# A helical minibinder against a cyanobacterial DNA glycosylase

A phenylalanine on an acidic loop is the landmark of this site on a putative 3-methyladenine DNA glycosylase from Cyanobacteriota. A 92-residue minibinder lays two helices over it.

Target sequence: MLLEKAFFERPAYEVAPDLLGCTMVRRIDGIEYRGLIVETEAYDATDPACHGYRRKTKRNGAIFGAPCTAYVYLIYGIYHCVNIVTDCEDFCSAVLIRAIECDRLPSWNNPKDKPHRAGSGPGKLCRLLKIDRQLDGITLHPDFDLWLEARSPHFAEPIHQTTRIGITQGINLPWRWYLRDRPSVSRK

Starting binder: MSEALRKFRLFVRAVARKAGRLREKLRRAGRMSEEERQELAHVIKRALAQSMRVLRKYSRKLSIEEMVSAVPEEERPRKRAFFERKRRRFRR

This is the structural model for those sequences.
């Protein structure tokens, strides 16, 4: 069941925990690769760690886009991070996908990673699912080969809420959520 | 309902939520360091400026009646005056 735009028309701090247990689906050469979302973070305009906190630039334009838009950026010249825009157009508000758990690993997966750690980190999951800046600004929909599917209505896995990783400002905001018992979480 | 009005309704709700969060931070301002208070002042200033830019965009697309319909009934007289005042100031 496709997650539609209305699901994302809420604050990032509401969407982020609700994405846990949802499936991220990437289509590459007609094959769907599926990852269970196990760890998310929220960012918004009142948060100094948010891209676009200070202002809109050419590089961060997608974070100001419509809800259900992918915002993809390259960091440190070496890895991508994928975020899902939330709330309303013209505000920076987004959920960072930090980790996924994949049952079926693509052939390009790094064989040195344990299977449950292949998607454990925002850069690792983007490498695993071949998510790069070509997807920046797309609507999350099967027509663009990246989309999200709803979790089971019986979803009941324990969720832990804590502070975010890898930021130097807004360090006390408890805007990271993860599935407590999943080994694919990047860092507990 | 037009797409512009639908988006404006989302915008109004988002602004109200952010204003509430900023008011809560202001209630705690007496316990903040000077650096923290200066950062909060910057956040407030940027939030206001962004909100006015977005309001200007919608003021060109929507009638006063449409914009007023997006706010709670008890606020409508005050917000009508506010929207009318801002439209006059925005210049085309």
């Amino acid at each position: 069941m496709l997650l539609e735009k209305a699901f994302f028309e809420r604050p990032a701090y509401e969407v982020a925990p609700d994405l846990l247990g949802c499936t991220m689906v990437r289509r590459i050469d007609g094959i769907e690769y599926r990852g269970l979302i196990v760890e998310t973070e929220a960012y918004d305009a009142t948060d100094p760690a948010c891209h676009g906190y200070r202002r809109k630039t050419k590089r961060n334009g997608a974070i100001f886009g419509a809800p259900c838009t992918a915002y993809v950026y390259l960091i440190y010249g070496i890895y991508h991070c994928v975020n899902i825009v939330t709330d309303c157009e013209d505000f920076c508000s987004a959920v960072l996908i930090r980790a996924i758990e994949c049952d079926r690993l693509p052939s390009w997966n790094n064989p040195k990673d344990k299977p449950h750690r292949a998607g454990s980190g925002p850069g690792k999951l983007c490498r695993l699912l071949k998510i790069d800046r070509q997807l920046d600004g797309i609507t999350l929909h099967p027509d663009f080969d990246l989309w999200l599917e709803a979790r089971s209505p019986h979803f009941a896995e324990p969720i832990h809420q804590t502070t975010r990783i890898g930021i130097t400002q807004g360090i006390n905001l408890p805007w990271r959520w993860y599935l407590r018992d999943r080994p694919s979480v990047s860092r507990k | 309902m037009s797409e512009a009005l639908r988006k404006f309704r989302l915008f109004v709700r988002a602004v109200a939520r952010k204003a509430g969060r900023l008011r809560e931070k202001l209630r705690r301002a007496g316990r903040m360091s000077e650096e923290e208070r200066q950062e909060l002042a910057h956040v407030i200033k940027r939030a206001l400026a962004q909100s006015m830019r977005v309001l200007r965009k919608y003021s060109r697309k929507l009638s006063i009646e449409e914009m007023v319909s997006a706010v709670p009934e008890e606020e409508r007289p005050r917000k009508r005056a506010f929207f009318e005042r801002k439209r006059r100031r925005f210049r085309r």

That phenylalanine is target F91, contacted at the outset by binder F11, A14, V15, K18 and Q50. Around it, the binder's lysines and arginines pair with the target's E9, D44, D87, E89 and D90. Nothing here is measured: the structures are predictions, and each outcome comes from comparing computed interfaces. Every variant is built on, and judged against, the best design so far, the incumbent.

## 1. A47F

Binder A47, on helix 2, makes no consistent contact with the target. With phenylalanine in its place, predicted affinity rises sharply, and the variant becomes the incumbent.

The new ring lies against target F91, probably filling space that a methyl group cannot reach. Neighbouring contacts shift too: binder L22 meets target T46, while binder E39 gives up its hydrogen bond to target Y53.

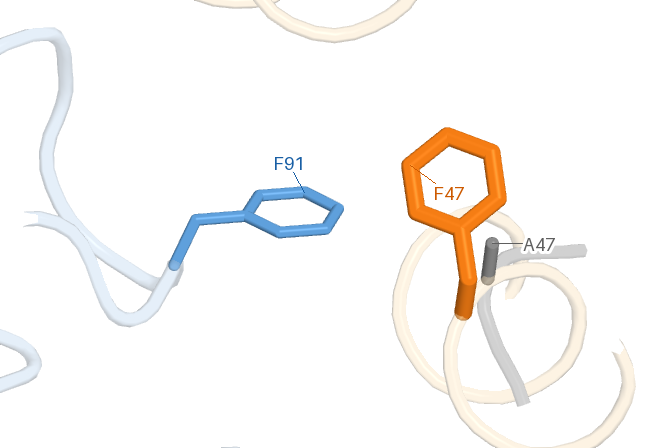
A47F beside target F91, with the old side chain in gray, the new one in orange and the target in blue. The close-ups each come from a single predicted structure, whose polar contacts are dashed; only those that persist from model to model count as bonds in the text.

## 2. K25R

On helix 1, binder K25 donates a hydrogen bond to the backbone of target T46. Swapping it for arginine leaves computed binding about level, so the lysine stays.

The arginine only grazes T46, which suggests that the hydrogen bond contributes little by itself.

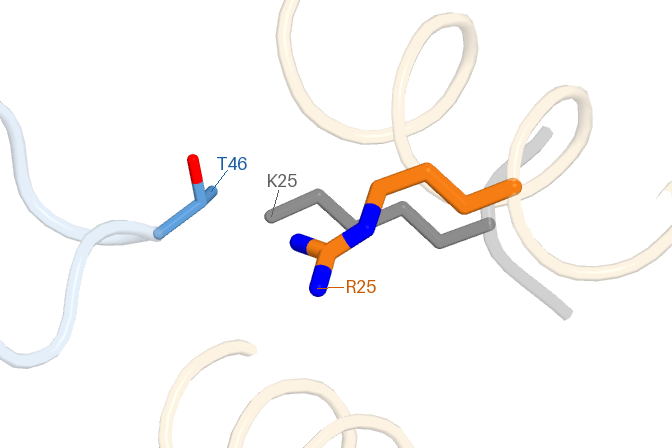
K25R next to target T46.

## 3. R17K

The opposite swap comes at binder R17, which rests on target P11 from helix 1 and forms a salt bridge with target D87. Predicted binding is much weaker.

Lysine still touches P11 but pairs with target E14 instead of D87. Since the charge is unchanged, the likely difference is geometry: arginine's longer reach and forked tip seem suited to this particular aspartate.

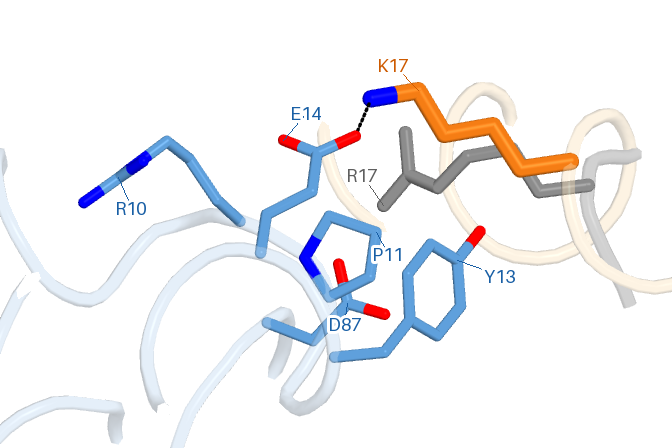
R17K among target R10, P11, Y13, E14 and D87.

## 4. R21V

Binder R21, a turn further along helix 1, hydrogen-bonds to target T46 and leans on target W175. The valine variant comes out ahead in the prediction and is carried forward with A47F.

Valine sits against T46, whose methyl group offers a small nonpolar surface, and binder R46 gains hydrogen bonds to the target backbone at D47 and C50. A compact side chain may let the helices settle more snugly on this loop.

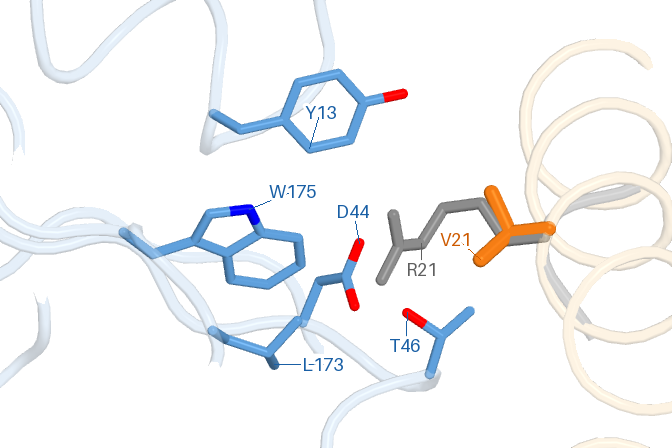
R21V with target Y13, D44, T46, L173 and W175.

## 5. L22E

Next door, binder L22 also lies against target T46, and this mutation makes it a glutamate. Computed binding goes down steeply.

The prediction cannot place this variant reliably, so its contacts are unknown. Plausibly, a carboxylate is costly to shield from water where leucine sat, especially near the target's acidic D44 and D47.

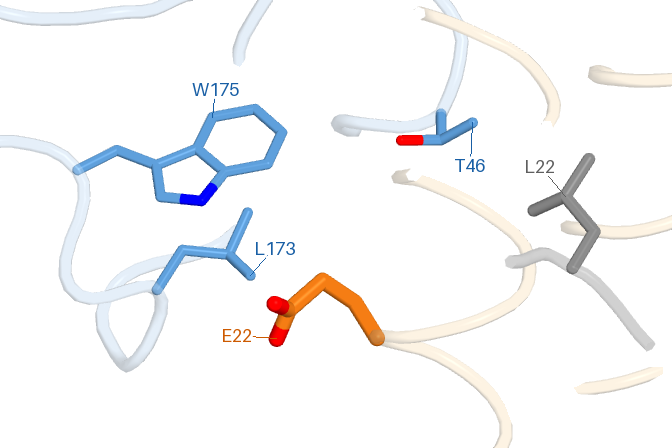
L22E laid onto the incumbent's pose, with target T46, L173 and W175.

## 6. K18A

Binder K18, on helix 1, forms salt bridges with target D44 and D87 and runs along target A45, T46 and F91. Trimming it to alanine makes essentially no difference to predicted affinity, and the incumbent stands.

Alanine retains only the F91 contact. Binder A14 gains contact with that ring, while binder F47 and Q50 lose it. The contacts do not explain the tie, though salt bridges often repay little more than the cost of dehydrating their charges.

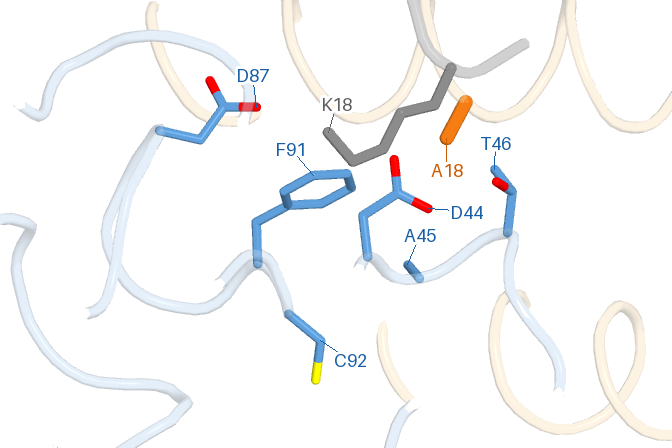
K18A amid target D44, A45, T46, D87, F91 and C92.

## 7. K57Y

From helix 2, binder K57 pairs with the carboxylates of target E89 and D90. When tyrosine replaces it, predicted affinity falls a long way.

No dependable docked arrangement emerges. A neutral ring cannot balance those adjacent negative charges, so the lost salt bridges are the likely cause, although the added bulk could contribute.

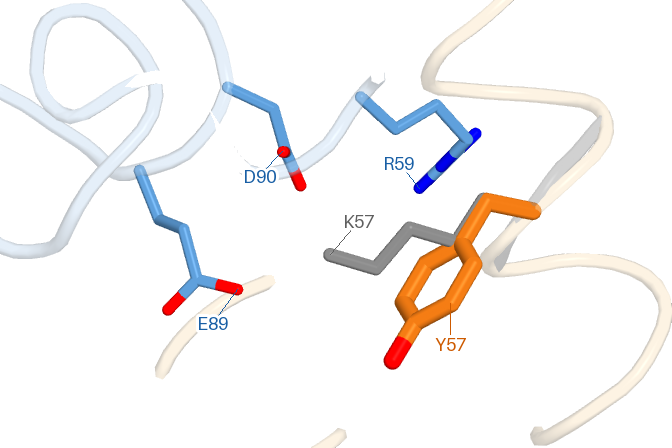
K57Y superimposed on the incumbent's pose, near target R59, E89 and D90.

## 8. L10R and R17Y

Two mutations arrive together on helix 1: arginine for binder L10, which lies on target E9, and tyrosine for binder R17, the partner of target P11 and D87. The pair comes out far behind in the prediction.

The binder's placement is now uncertain. A new positive charge near E9 apparently cannot make up for what is removed, but this variant alone cannot divide the blame.

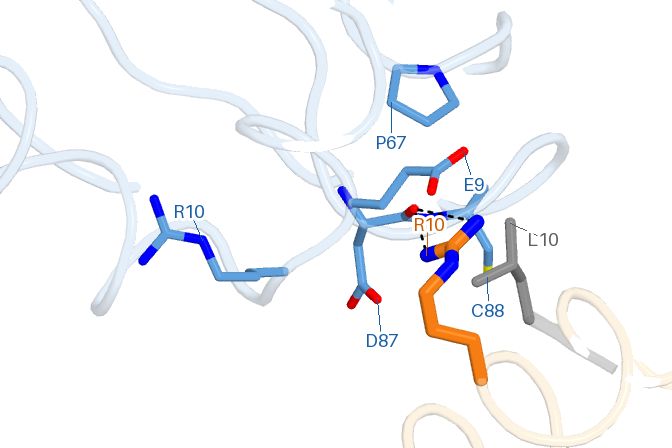
L10R with target E9, R10, P67, D87 and C88.

## 9. V21Y

Binder V21, in contact with target T46, is enlarged to tyrosine. The result is far weaker predicted binding.

The ring still meets T46, but binder K25 and R46 lose their hydrogen bonds to the backbone of target T46 and D47, respectively, and binder E39 leaves target Q169. Binder V43 picks up target Y53, as though the helices had been nudged aside. With valine ahead of both arginine and tyrosine, this position seems to prefer a small side chain.

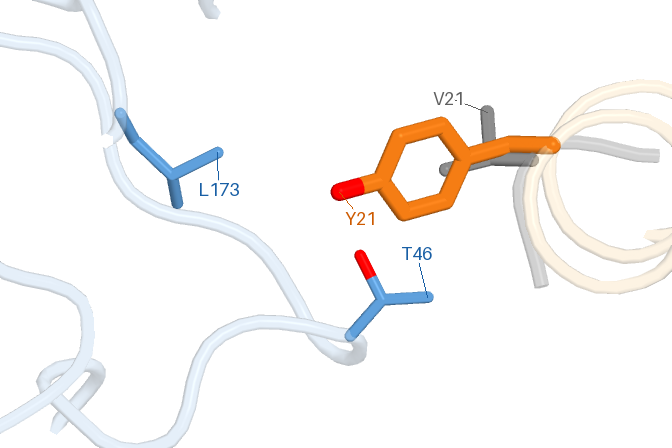
V21Y beside target T46 and L173.

## 10. L10N

This time binder L10, resting on target E9, changes alone, to asparagine. Predicted affinity falls heavily.

The shorter, polar side chain only brushes target E9 and C88. Leucine probably covers the methylene groups of the glutamate, a reminder that even a charged residue has nonpolar surface to offer.

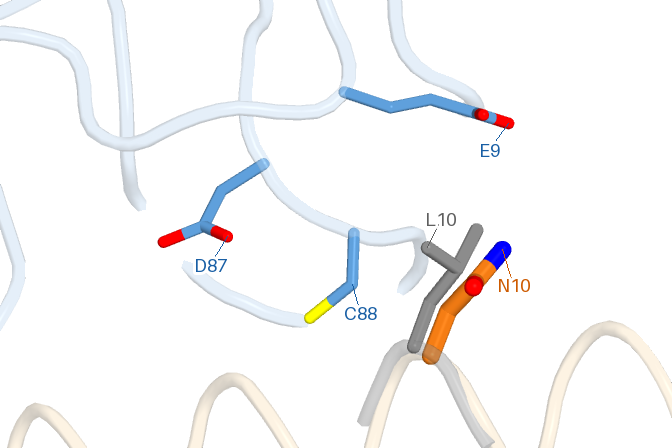
L10N near target E9, D87 and C88.

## 11. E39L and V43R

On helix 2, binder E39 touches target P48 and Q169, and binder V43 sits against target T46 and P48. They become leucine and arginine, respectively, and computed binding goes down by a wide margin.

There is no trustworthy model of the complex to inspect. Arginine may be too large and polar for the valine's niche, but neither mutation is tested separately.

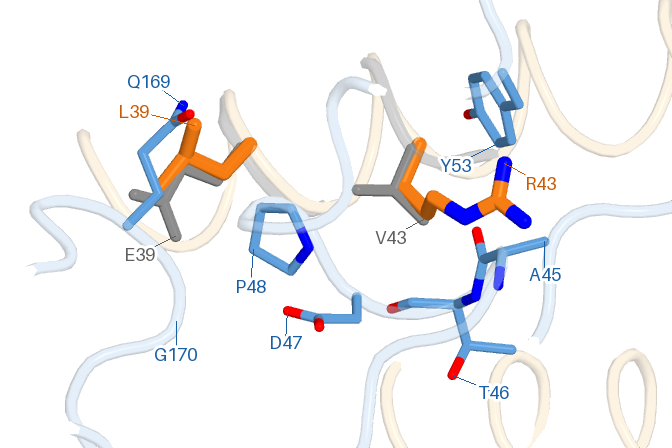
V43R and E39L laid onto the incumbent's pose, with target T46, P48, Y53, Q169 and their neighbours.

## 12. R17M and Q50N

Methionine replaces binder R17 at target P11 and D87. Meanwhile asparagine replaces binder Q50, which reaches from helix 2 to touch target F91 and hydrogen-bond to the backbone of target D90. This variant finishes far behind the incumbent in the prediction.

How it docks is unresolved. Methionine cannot form the salt bridge, and asparagine may be too short for the hydrogen bond; either or both could be responsible.

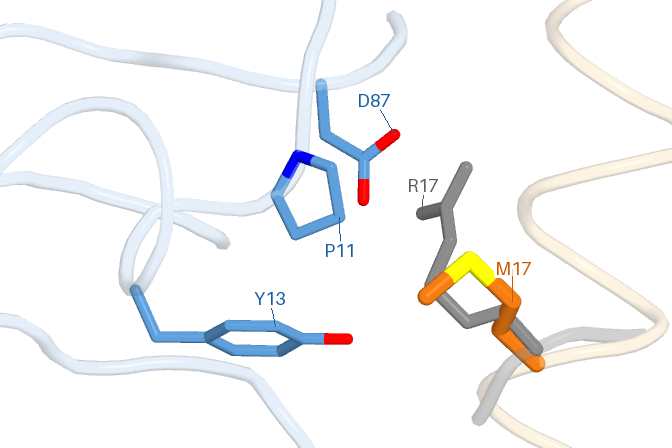
R17M with target P11, Y13 and D87.

## 13. V15I and R46Y

Binder V15, on helix 1, now only skims target F91, and it becomes isoleucine. Binder R46, on helix 2, contacts target Y53 and hydrogen-bonds to the backbone of target D47 and C50, and it becomes tyrosine. Predicted binding is stronger, and both mutations pass into the new incumbent.

Isoleucine, one carbon larger, makes fuller contact with F91, while the tyrosine lies against target R54. Binder Y58 also gains a hydrogen bond to target E89. Better packing around F91 could explain the gain, as could offering R54 an aromatic neighbour in place of a like charge, but the two effects cannot be separated.

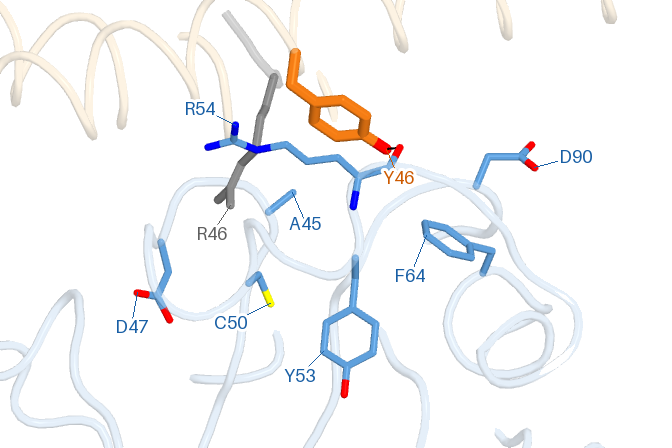
R46Y with target residues including D47, C50, Y53 and R54.

## 14. L10H

Histidine now takes the place of binder L10 against target E9. Computed binding goes down, so the leucine is retained.

The imidazole touches target E9, D87 and C88 and hydrogen-bonds to both the side chain and backbone of D87. Elsewhere, hydrogen bonds from binder R13 to target E9 and from binder Y58 to target E89 disappear. As with asparagine, a polar group seems a poor trade for leucine's nonpolar surface, even when it finds partners.

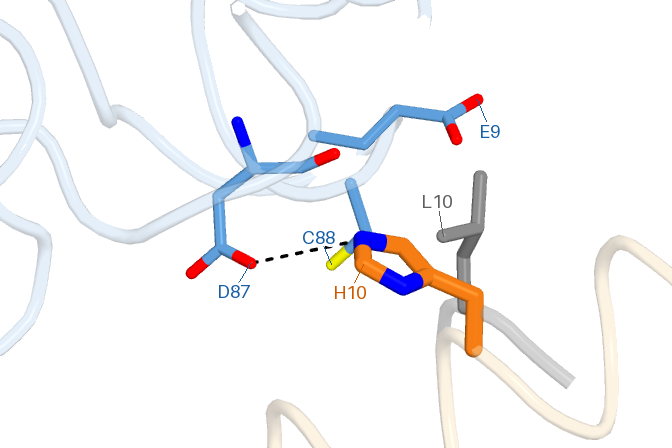
L10H alongside target E9, D87 and C88.

## 15. R17Y

Binder R17, still on target P11 and paired with target D87, becomes tyrosine with no accompanying mutation. The variant comes out behind in the prediction.

The ring finds target Y13 but gives up both P11 and D87. Together with the lysine result, this points to the D87 salt bridge as the probable value of arginine here.

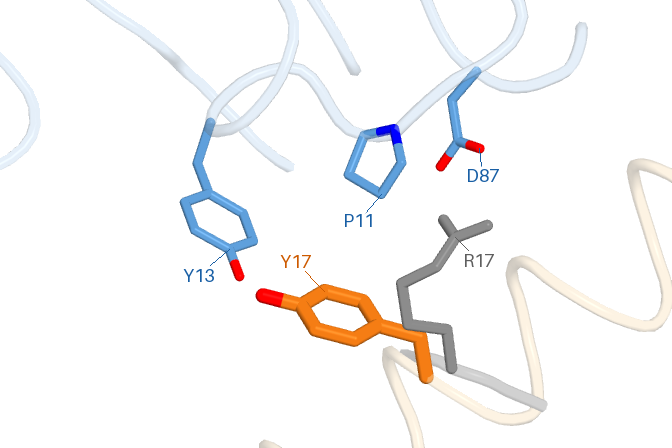
R17Y among target P11, Y13 and D87.

## What this target wants

The best design overall is variant 13, which carries V15I, R21V, R46Y and A47F. Its interface is modelled with confidence, and its predicted binding is far stronger than that of the start.

Final binder: MSEALRKFRLFVRAIARKAGVLREKLRRAGRMSEEERQELAHVIKYFLAQSMRVLRKYSRKLSIEEMVSAVPEEERPRKRAFFERKRRRFRR

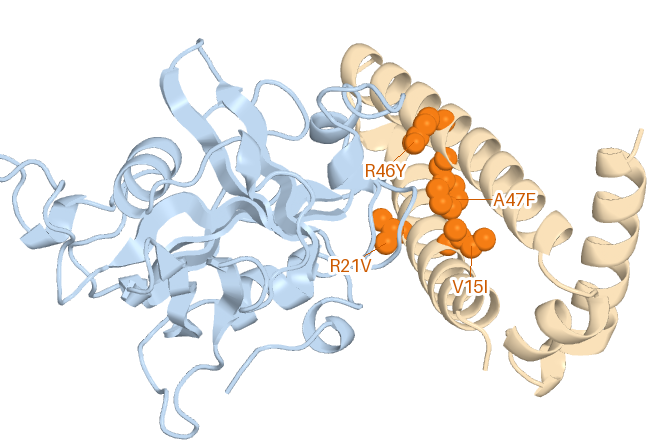
The final complex, with the target in pale blue, the binder in pale orange and side chains that differ from the start as orange spheres.

The predictions favor a largely nonpolar collar around target F91. Phenylalanine at binder position 47 is the clearest gain, and binder F11, I15, Q50 and V54 complete the enclosure. Against target T46, they favor a compact valine at binder position 21 and a leucine at 22. Tyrosine at binder position 46, facing target R54, is supported only in combination with isoleucine at 15.

Around that core, the predictions favor specific partners for the target's acids: arginine at binder position 17 for D87, lysine at 57 for E89 and D90, and leucine at 10 against E9. Other polar contacts look more dispensable, since the binder tolerates K18A and K25R.

On the binder, the changes to avoid are a polar residue at 10, a bulky one at 21, an acid at 22, a neutral ring at 57 and even a conservative lysine at 17. Binder E39, V43 and Q50 are best left as they are, though the evidence there comes only from paired mutations.